Student: A tyrosine sits on a helix of the sulfurtransferase TusB from Gammaproteobacteria, beside a stretch of nonpolar side chains. An 89-residue minibinder is modelled against that surface.

The target is: MLYIINKSHTDNLALSKCLQTASATDVVLLIEHAVYAALELSQSPLTAMAGSAVTVYALSPDMQARGVQQAACLDFIQYVDYAGFVELVAANQPIRSCF

The starting binder is: SSAKLRAKRIKRMIRKYMKKAVKKLKKKFPGLKPDVKIPKEEEMEEEAEKLSEEQIFEKAKKMGAKMLKGMIKAIEKWQAAGGKPASSS

Backbone model:
Amino acid sequence: MLYIINKSHTDNLALSKCLQTASATDVVLLIEHAVYAALELSQSPLTAMAGSAVTVYALSPDMQARGVQQAACLDFIQYVDYAGFVELVAANQPIRSCF
Amino acid sequence: SSAKLRAKRIKRMIRKYMKKAVKKLKKKFPGLKPDVKIPKEEEMEEEAEKLSEEQIFEKAKKMGAKMLKGMIKAIEKWQAAGGKPASSS
């Protein structure tokens, strides 16, 4: 399953709830304001996930629009553009938006 | 001025990514019709000349968010209708 999170981790609990529900074969994608959770210094629920089996992606166009640098992100975060998002959906059916 | 040029570059890049993603979406998800409107490059350039750097960044963020939301909605409808991804050729 692909979980899609679009809200900042400071605005609601969608990311933390998603991480509690996700299994080792699930994928999380951070879009829009949720990309801030990828920052190492953000103190998001992801900061404790270094040993987790859950794969986490951030949408690079949303990062670029917000000035979020990959070098400032947690080292286990992976990145996709919009075409890569399409590939993630194809490989990780069904999708669940946690808006 | 150089900050404004960077903002314009980011918006053009997002538009390119949108075009590429819609093309791939149509190939991977047969029968899916994305509700995504991609602005013409000329319209974006004319609009950007009237905007500050901050306004260009905000519009780029809104454009990307609208496109992605439209793609997500289309995929969810397609899933509910029993759609399956195309095999790689």

How do they meet?

Tutor: That tyrosine is target Tyr82, and binder helices 1 and 3 both rest against it. Helix 3 continues across target Phe85, Val89 and Ile95, while binder Lys24 and Lys28 form salt bridges with target Glu87. All structures and outcomes here are computed predictions, not measurements.

Student: What does E76F do to complex formation?

Tutor: It is predicted to have little effect. On helix 3, binder Glu76 contacts target Ile95 and hydrogen-bonds to Ser97. Phenylalanine trades that bond for contact with target Arg96, perhaps an even exchange. The start remains our working design.

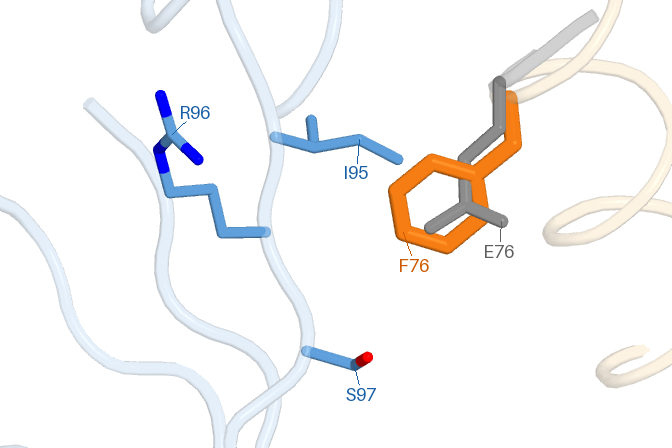
E76F beside target Ile95, Arg96 and Ser97, with the old side chain gray, the new one orange and target residues blue. Only one of the repeated predictions is pictured each time, with dashes for its possible hydrogen bonds; a bond that most other predictions lack is treated as absent in the text.

Student: Does E76T undermine the working design?

Tutor: No, the modelled mutant keeps pace, without replacing it. Threonine loses the bond to target Ser97 and only grazes Ile95, so that bond seems dispensable.

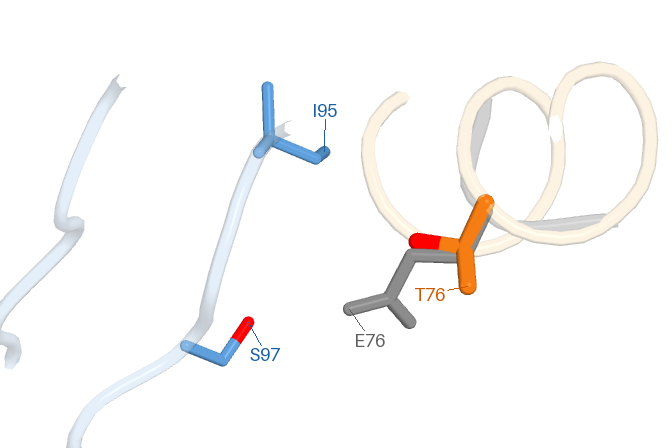
E76T with target Ile95 and Ser97.

Student: Do M13V and A21S together help or hurt?

Tutor: They hurt predicted binding, and no reliable pose emerges. On helix 1, binder Met13 brushes target Gln64, and binder Ala21 lies against target Tyr82. A polar serine may suit that ring poorly, but either substitution could be responsible.

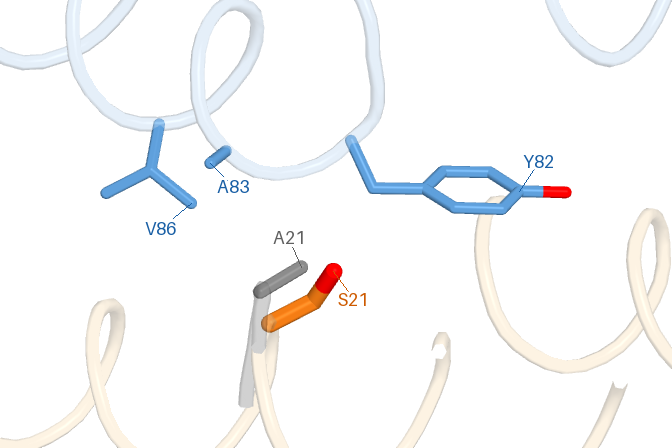
A21S with target Tyr82, Ala83 and Val86.

Student: Does K69Y retain, exceed or fall short of the working design's binding?

Tutor: It is predicted to exceed it, and is carried forward. Binder Lys69 on helix 3 has no steady partner, whereas tyrosine reaches target Phe99. Engaging the target from this idle position probably helps. Elsewhere, binder Ile10, Ile14 and Lys28 gain contacts with target Ala65, Tyr82 and Ala90, respectively.

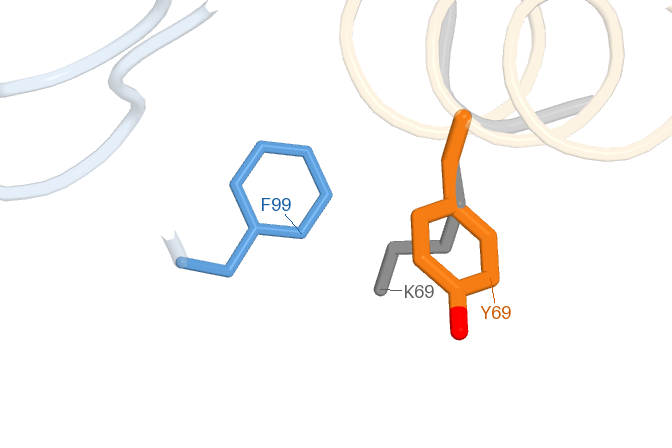
K69Y with target Phe99.

Student: How does I14V rate for affinity?

Tutor: Strongly negative, by prediction. Binder Ile14 on helix 1 touches target Tyr82, while valine, one carbon shorter, holds no steady contact. Binder Lys61 also loses target Ala65 and Arg66, suggesting that a small gap unsettles the wider interface.

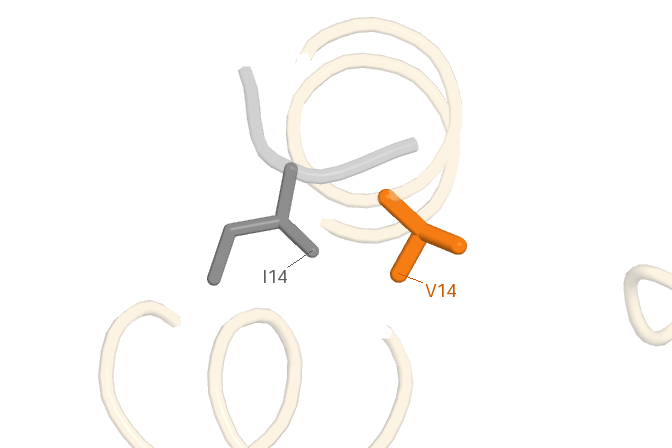
I14V, with the old binder laid onto the new pose and no target residue close enough to draw.

Student: Is the G64V and W78N mutant stronger, weaker or unchanged?

Tutor: It is predicted to be far weaker, with no dependable placement. Before the change, binder Gly64 and Trp78 on helix 3 only skim target Tyr82 and Gln93, respectively. Branched valine might crowd the tyrosine, but losing the tryptophan could also matter.

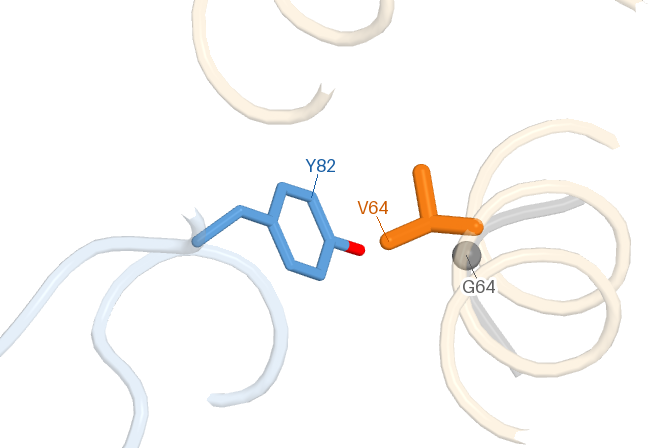
G64V near target Tyr82, with the mutant laid onto the earlier design's pose.

Student: What is expected of Y17T?

Tutor: Complex formation is predicted to be strongly favoured, and this becomes the working design. Binder Tyr17 on helix 1 presses against target Pro61, Asp81 and Tyr82; threonine just grazes Tyr82. Binder Tyr69 meanwhile gains target Ile31. Removing a rigid, bulky ring may let the helices settle better, despite the contacts surrendered.

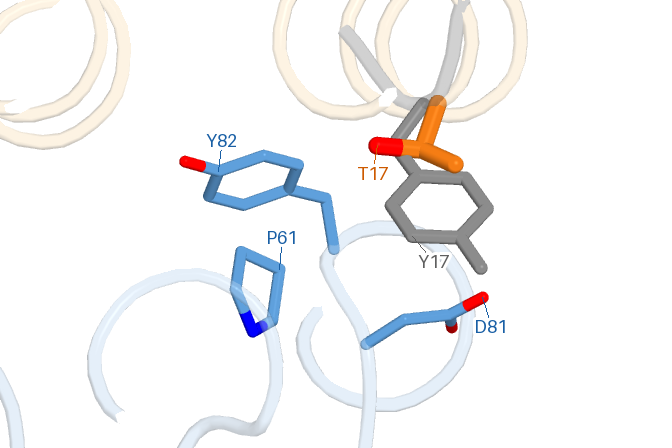
Y17T with target Pro61, Asp81 and Tyr82.

Student: Does K61Q undermine that design?

Tutor: Yes, severely, in the prediction. Binder Lys61 on helix 3 lies along target Ala65 and Arg66, and glutamine keeps only Ala65. Binder Ile10 and Met13 lose their contacts too. Lysine's reach or charge may help seat this end of the interface.

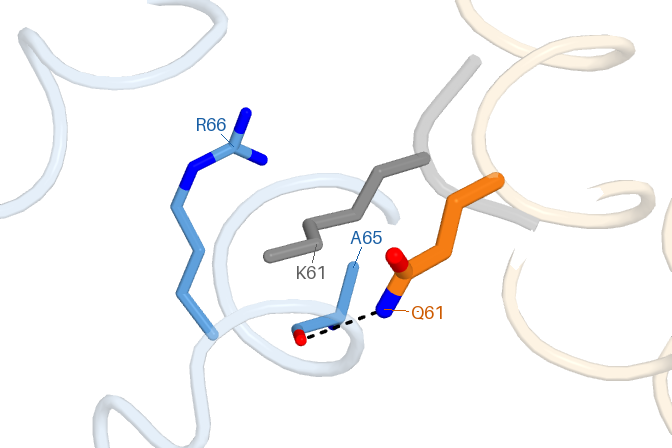
K61Q with target Ala65 and Arg66.

Student: Does the binder substitution A65N help or hurt?

Tutor: It hurts modelled binding. This helix 3 alanine hardly reaches target Glu32, whereas asparagine hydrogen-bonds to it, and binder Ile10 loses target Ala65. The new bond may not repay the cost of stripping water from polar groups.

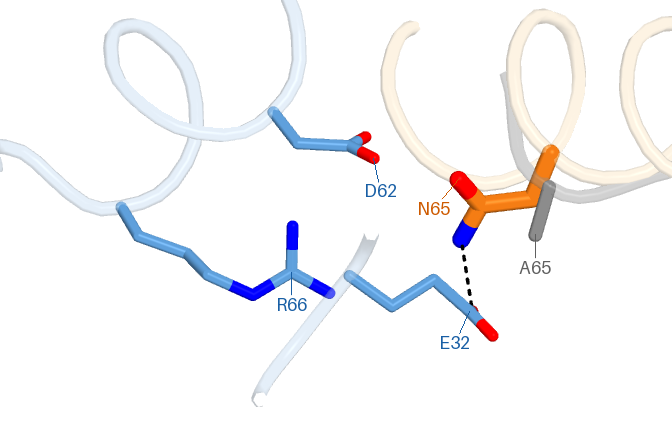
A65N with target Glu32, Asp62 and Arg66.

Student: How does R6Q with L68I compare with the working design?

Tutor: It retains predicted binding but is not adopted. Binder position 6 loses a faint contact with target Gln69. At binder position 68, isoleucine meets target Ile31, Leu59, Tyr82 and Phe85 just as leucine does, so this hydrophobic patch appears to accept either shape.

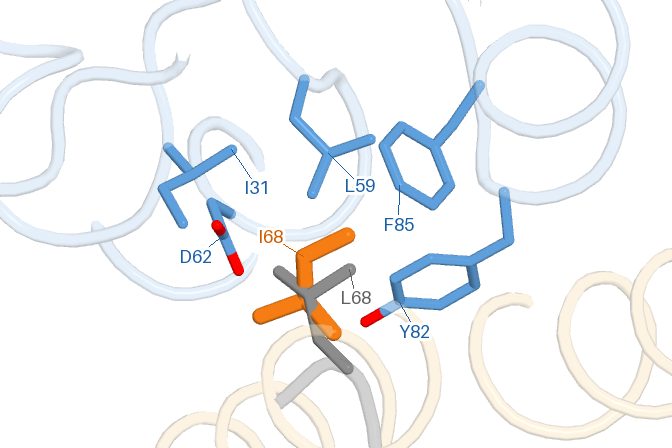
L68I with target Ile31, Leu59, Tyr82 and Phe85.

Student: Is I75W positive, negative or null for affinity?

Tutor: Sharply negative is the prediction, and the mutant has no trustworthy pose. Binder Ile75 on helix 3 nestles among target Phe85, Val89 and Ile95. Tryptophan is also hydrophobic, but probably too large for that space.

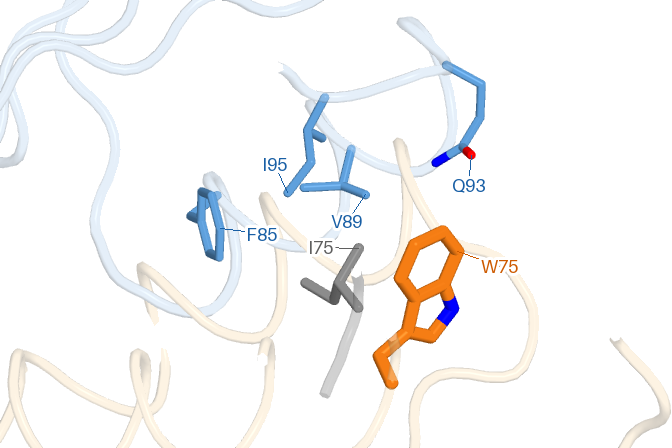
I75W laid onto the earlier design's pose, with target Phe85, Val89, Gln93 and Ile95.

Student: Is R6D with I10V stronger, weaker or unchanged?

Tutor: Essentially unchanged in computed binding, so neither is kept. On helix 1, binder Asp6 finds no steady partner, while Val10 keeps target Ala65 and adds Gln64. Position 6 seems too peripheral for its charge to matter much.

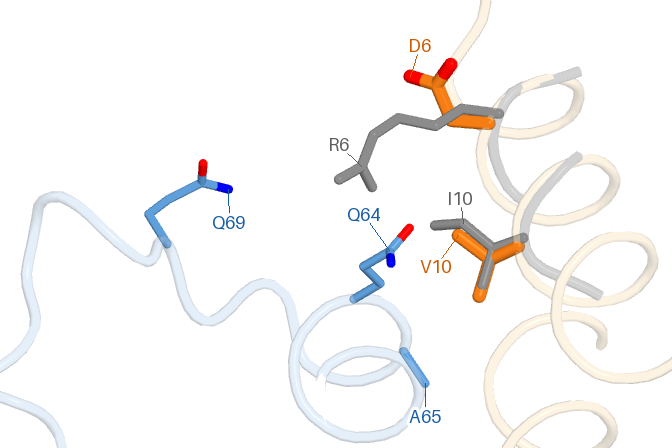
I10V and R6D with target Gln64, Ala65 and Gln69.

Student: What does Q79R do to complex formation?

Tutor: It is predicted to disfavour it. Binder Gln79 on helix 3 touches target Pro94 and hydrogen-bonds to the backbone of Ile95. Arginine instead bonds to the backbone of target Ala90 and touches Gln93, while binder Ile75 loses target Phe85. The longer side chain may shift the helix from its seat.

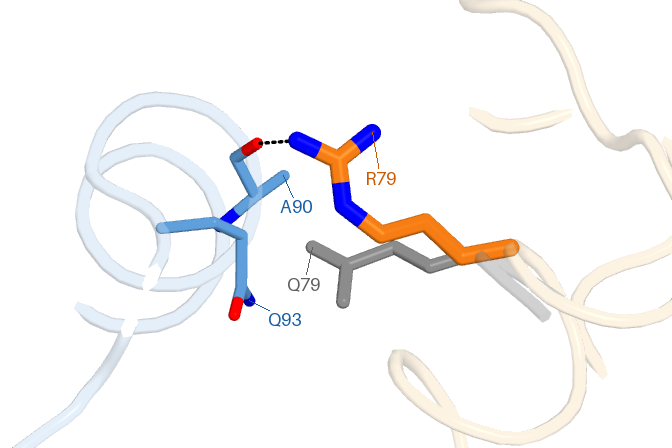
Q79R with target Ala90 and Gln93, the old binder laid onto the new pose.

Student: Do T17K and Y69M undermine the working design?

Tutor: No, they are expected to keep pace, and it stays as it is. Binder Lys17 forms a salt bridge with target Asp81 and touches Tyr82, so a long, flexible chain seems to fit there. Binder Met69 keeps target Phe99 but gives up tyrosine's contact with Ile31 and its hydrogen bonds to Asn6 and Glu32. A gain could be masking a loss.

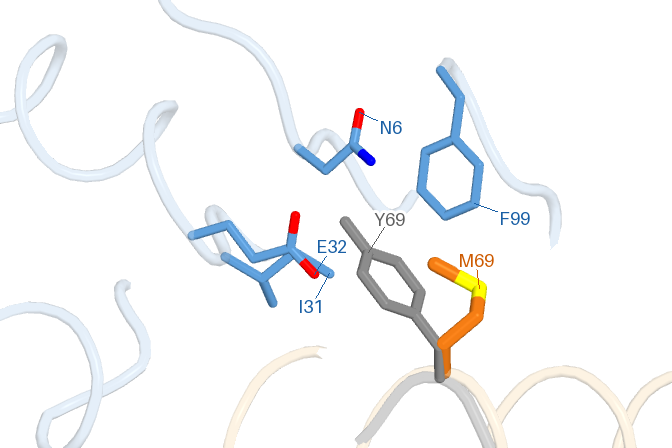
Y69M with target Asn6, Ile31, Glu32 and Phe99.

Student: Does Y69R alone help or hurt?

Tutor: Neither, by prediction, so tyrosine stays. Arginine replaces the ring's packing and hydrogen bonds with a salt bridge to target Glu32. Different chemistries apparently serve here if they engage the target, though the contacts do not explain why the original lysine finds no partner.

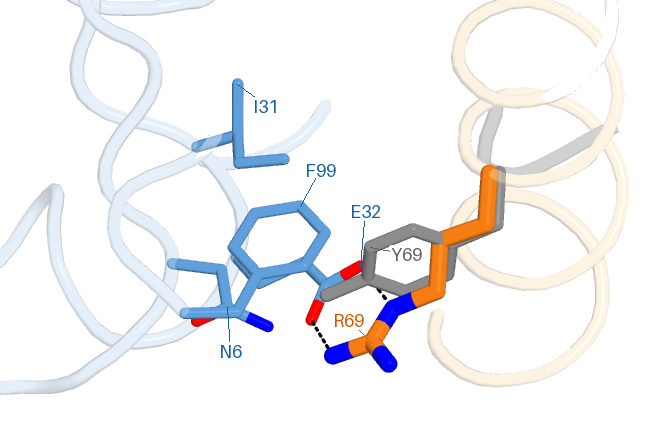
Y69R with target Asn6, Ile31, Glu32 and Phe99.

Student: Does K24R with G64S retain, exceed or fall short?

Tutor: It retains modelled binding, and is not carried forward. Binder Arg24 on helix 1 preserves the contact with target Val86 and the salt bridge to Glu87. Binder Ser64 hydrogen-bonds to target Asp62 and Tyr82, perhaps offset by binder Leu68 losing that tyrosine and binder Tyr69 losing its bond to target Glu32.

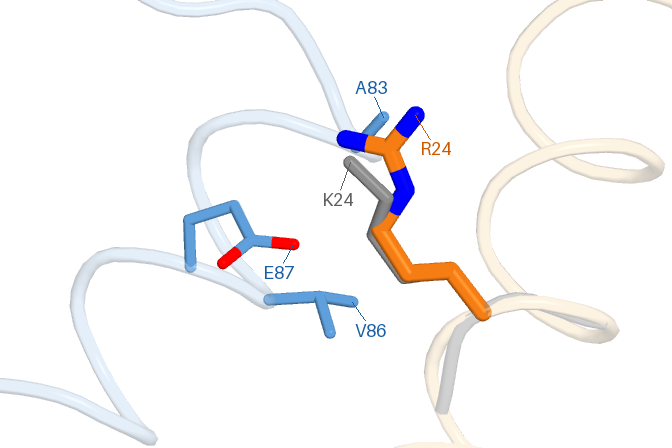
K24R with target Ala83, Val86 and Glu87.

Student: Is F29M with F57L stronger, weaker or unchanged?

Tutor: Stronger, as predicted, and both are kept. In a binder loop, Met29 covers target Val89 and Ala90 as phenylalanine does. On helix 3, binder Leu57 touches target Ala65 more lightly than Phe57, and binder Pro85 regains target Ala90. Slimmer side chains may ease the fit, but neither substitution can be credited alone.

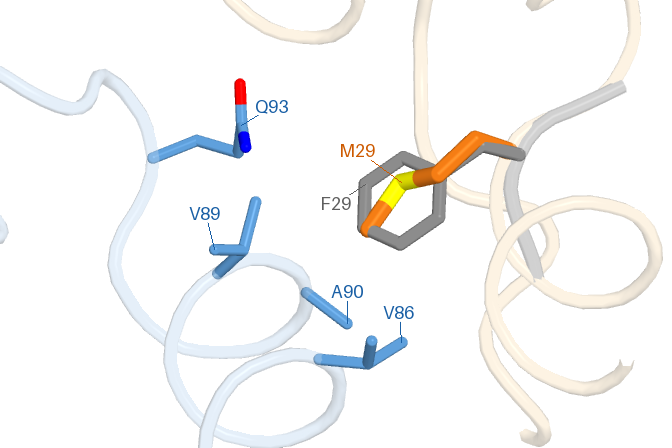
F29M with target Val86, Val89, Ala90 and Gln93.

Student: Which design ranks highest overall?

Tutor: The one carrying Y17T, F29M, F57L and K69Y, predicted to bind far better than the start.

Its sequence is: SSAKLRAKRIKRMIRKTMKKAVKKLKKKMPGLKPDVKIPKEEEMEEEAEKLSEEQILEKAKKMGAKMLYGMIKAIEKWQAAGGKPASSS

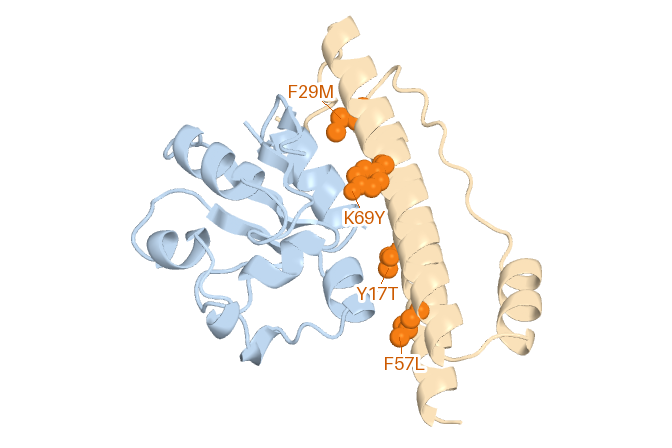
The final complex, with the target pale blue, the binder pale orange and side chains that differ from the start as orange spheres.

Student: What does this target want from a binder?

Tutor: The predictions favour a closely fitted hydrophobic centre: binder Ile14, Met18, Ala21 and Leu68 around target Tyr82, and binder Met71, Ile72 and Ile75 over target Phe85. Around it, they favour positive side chains at binder 24 and 28 facing target Glu87, lysine at 61, and glutamine at 79 reaching the target backbone. Binder 17 does better with threonine than tyrosine, binder 69 with a side chain that engages target Phe99 or Glu32, and binder 29 and 57 with methionine and leucine together.

They argue against shortening binder Ile14, putting tryptophan at 75, or placing glutamine at 61, asparagine at 65 or arginine at 79. The pairs M13V with A21S and G64V with W78N also fare poorly. On this surface, a new hydrogen bond is no guarantee of better predicted binding, and the fit of the neighbouring residues seems to count for more.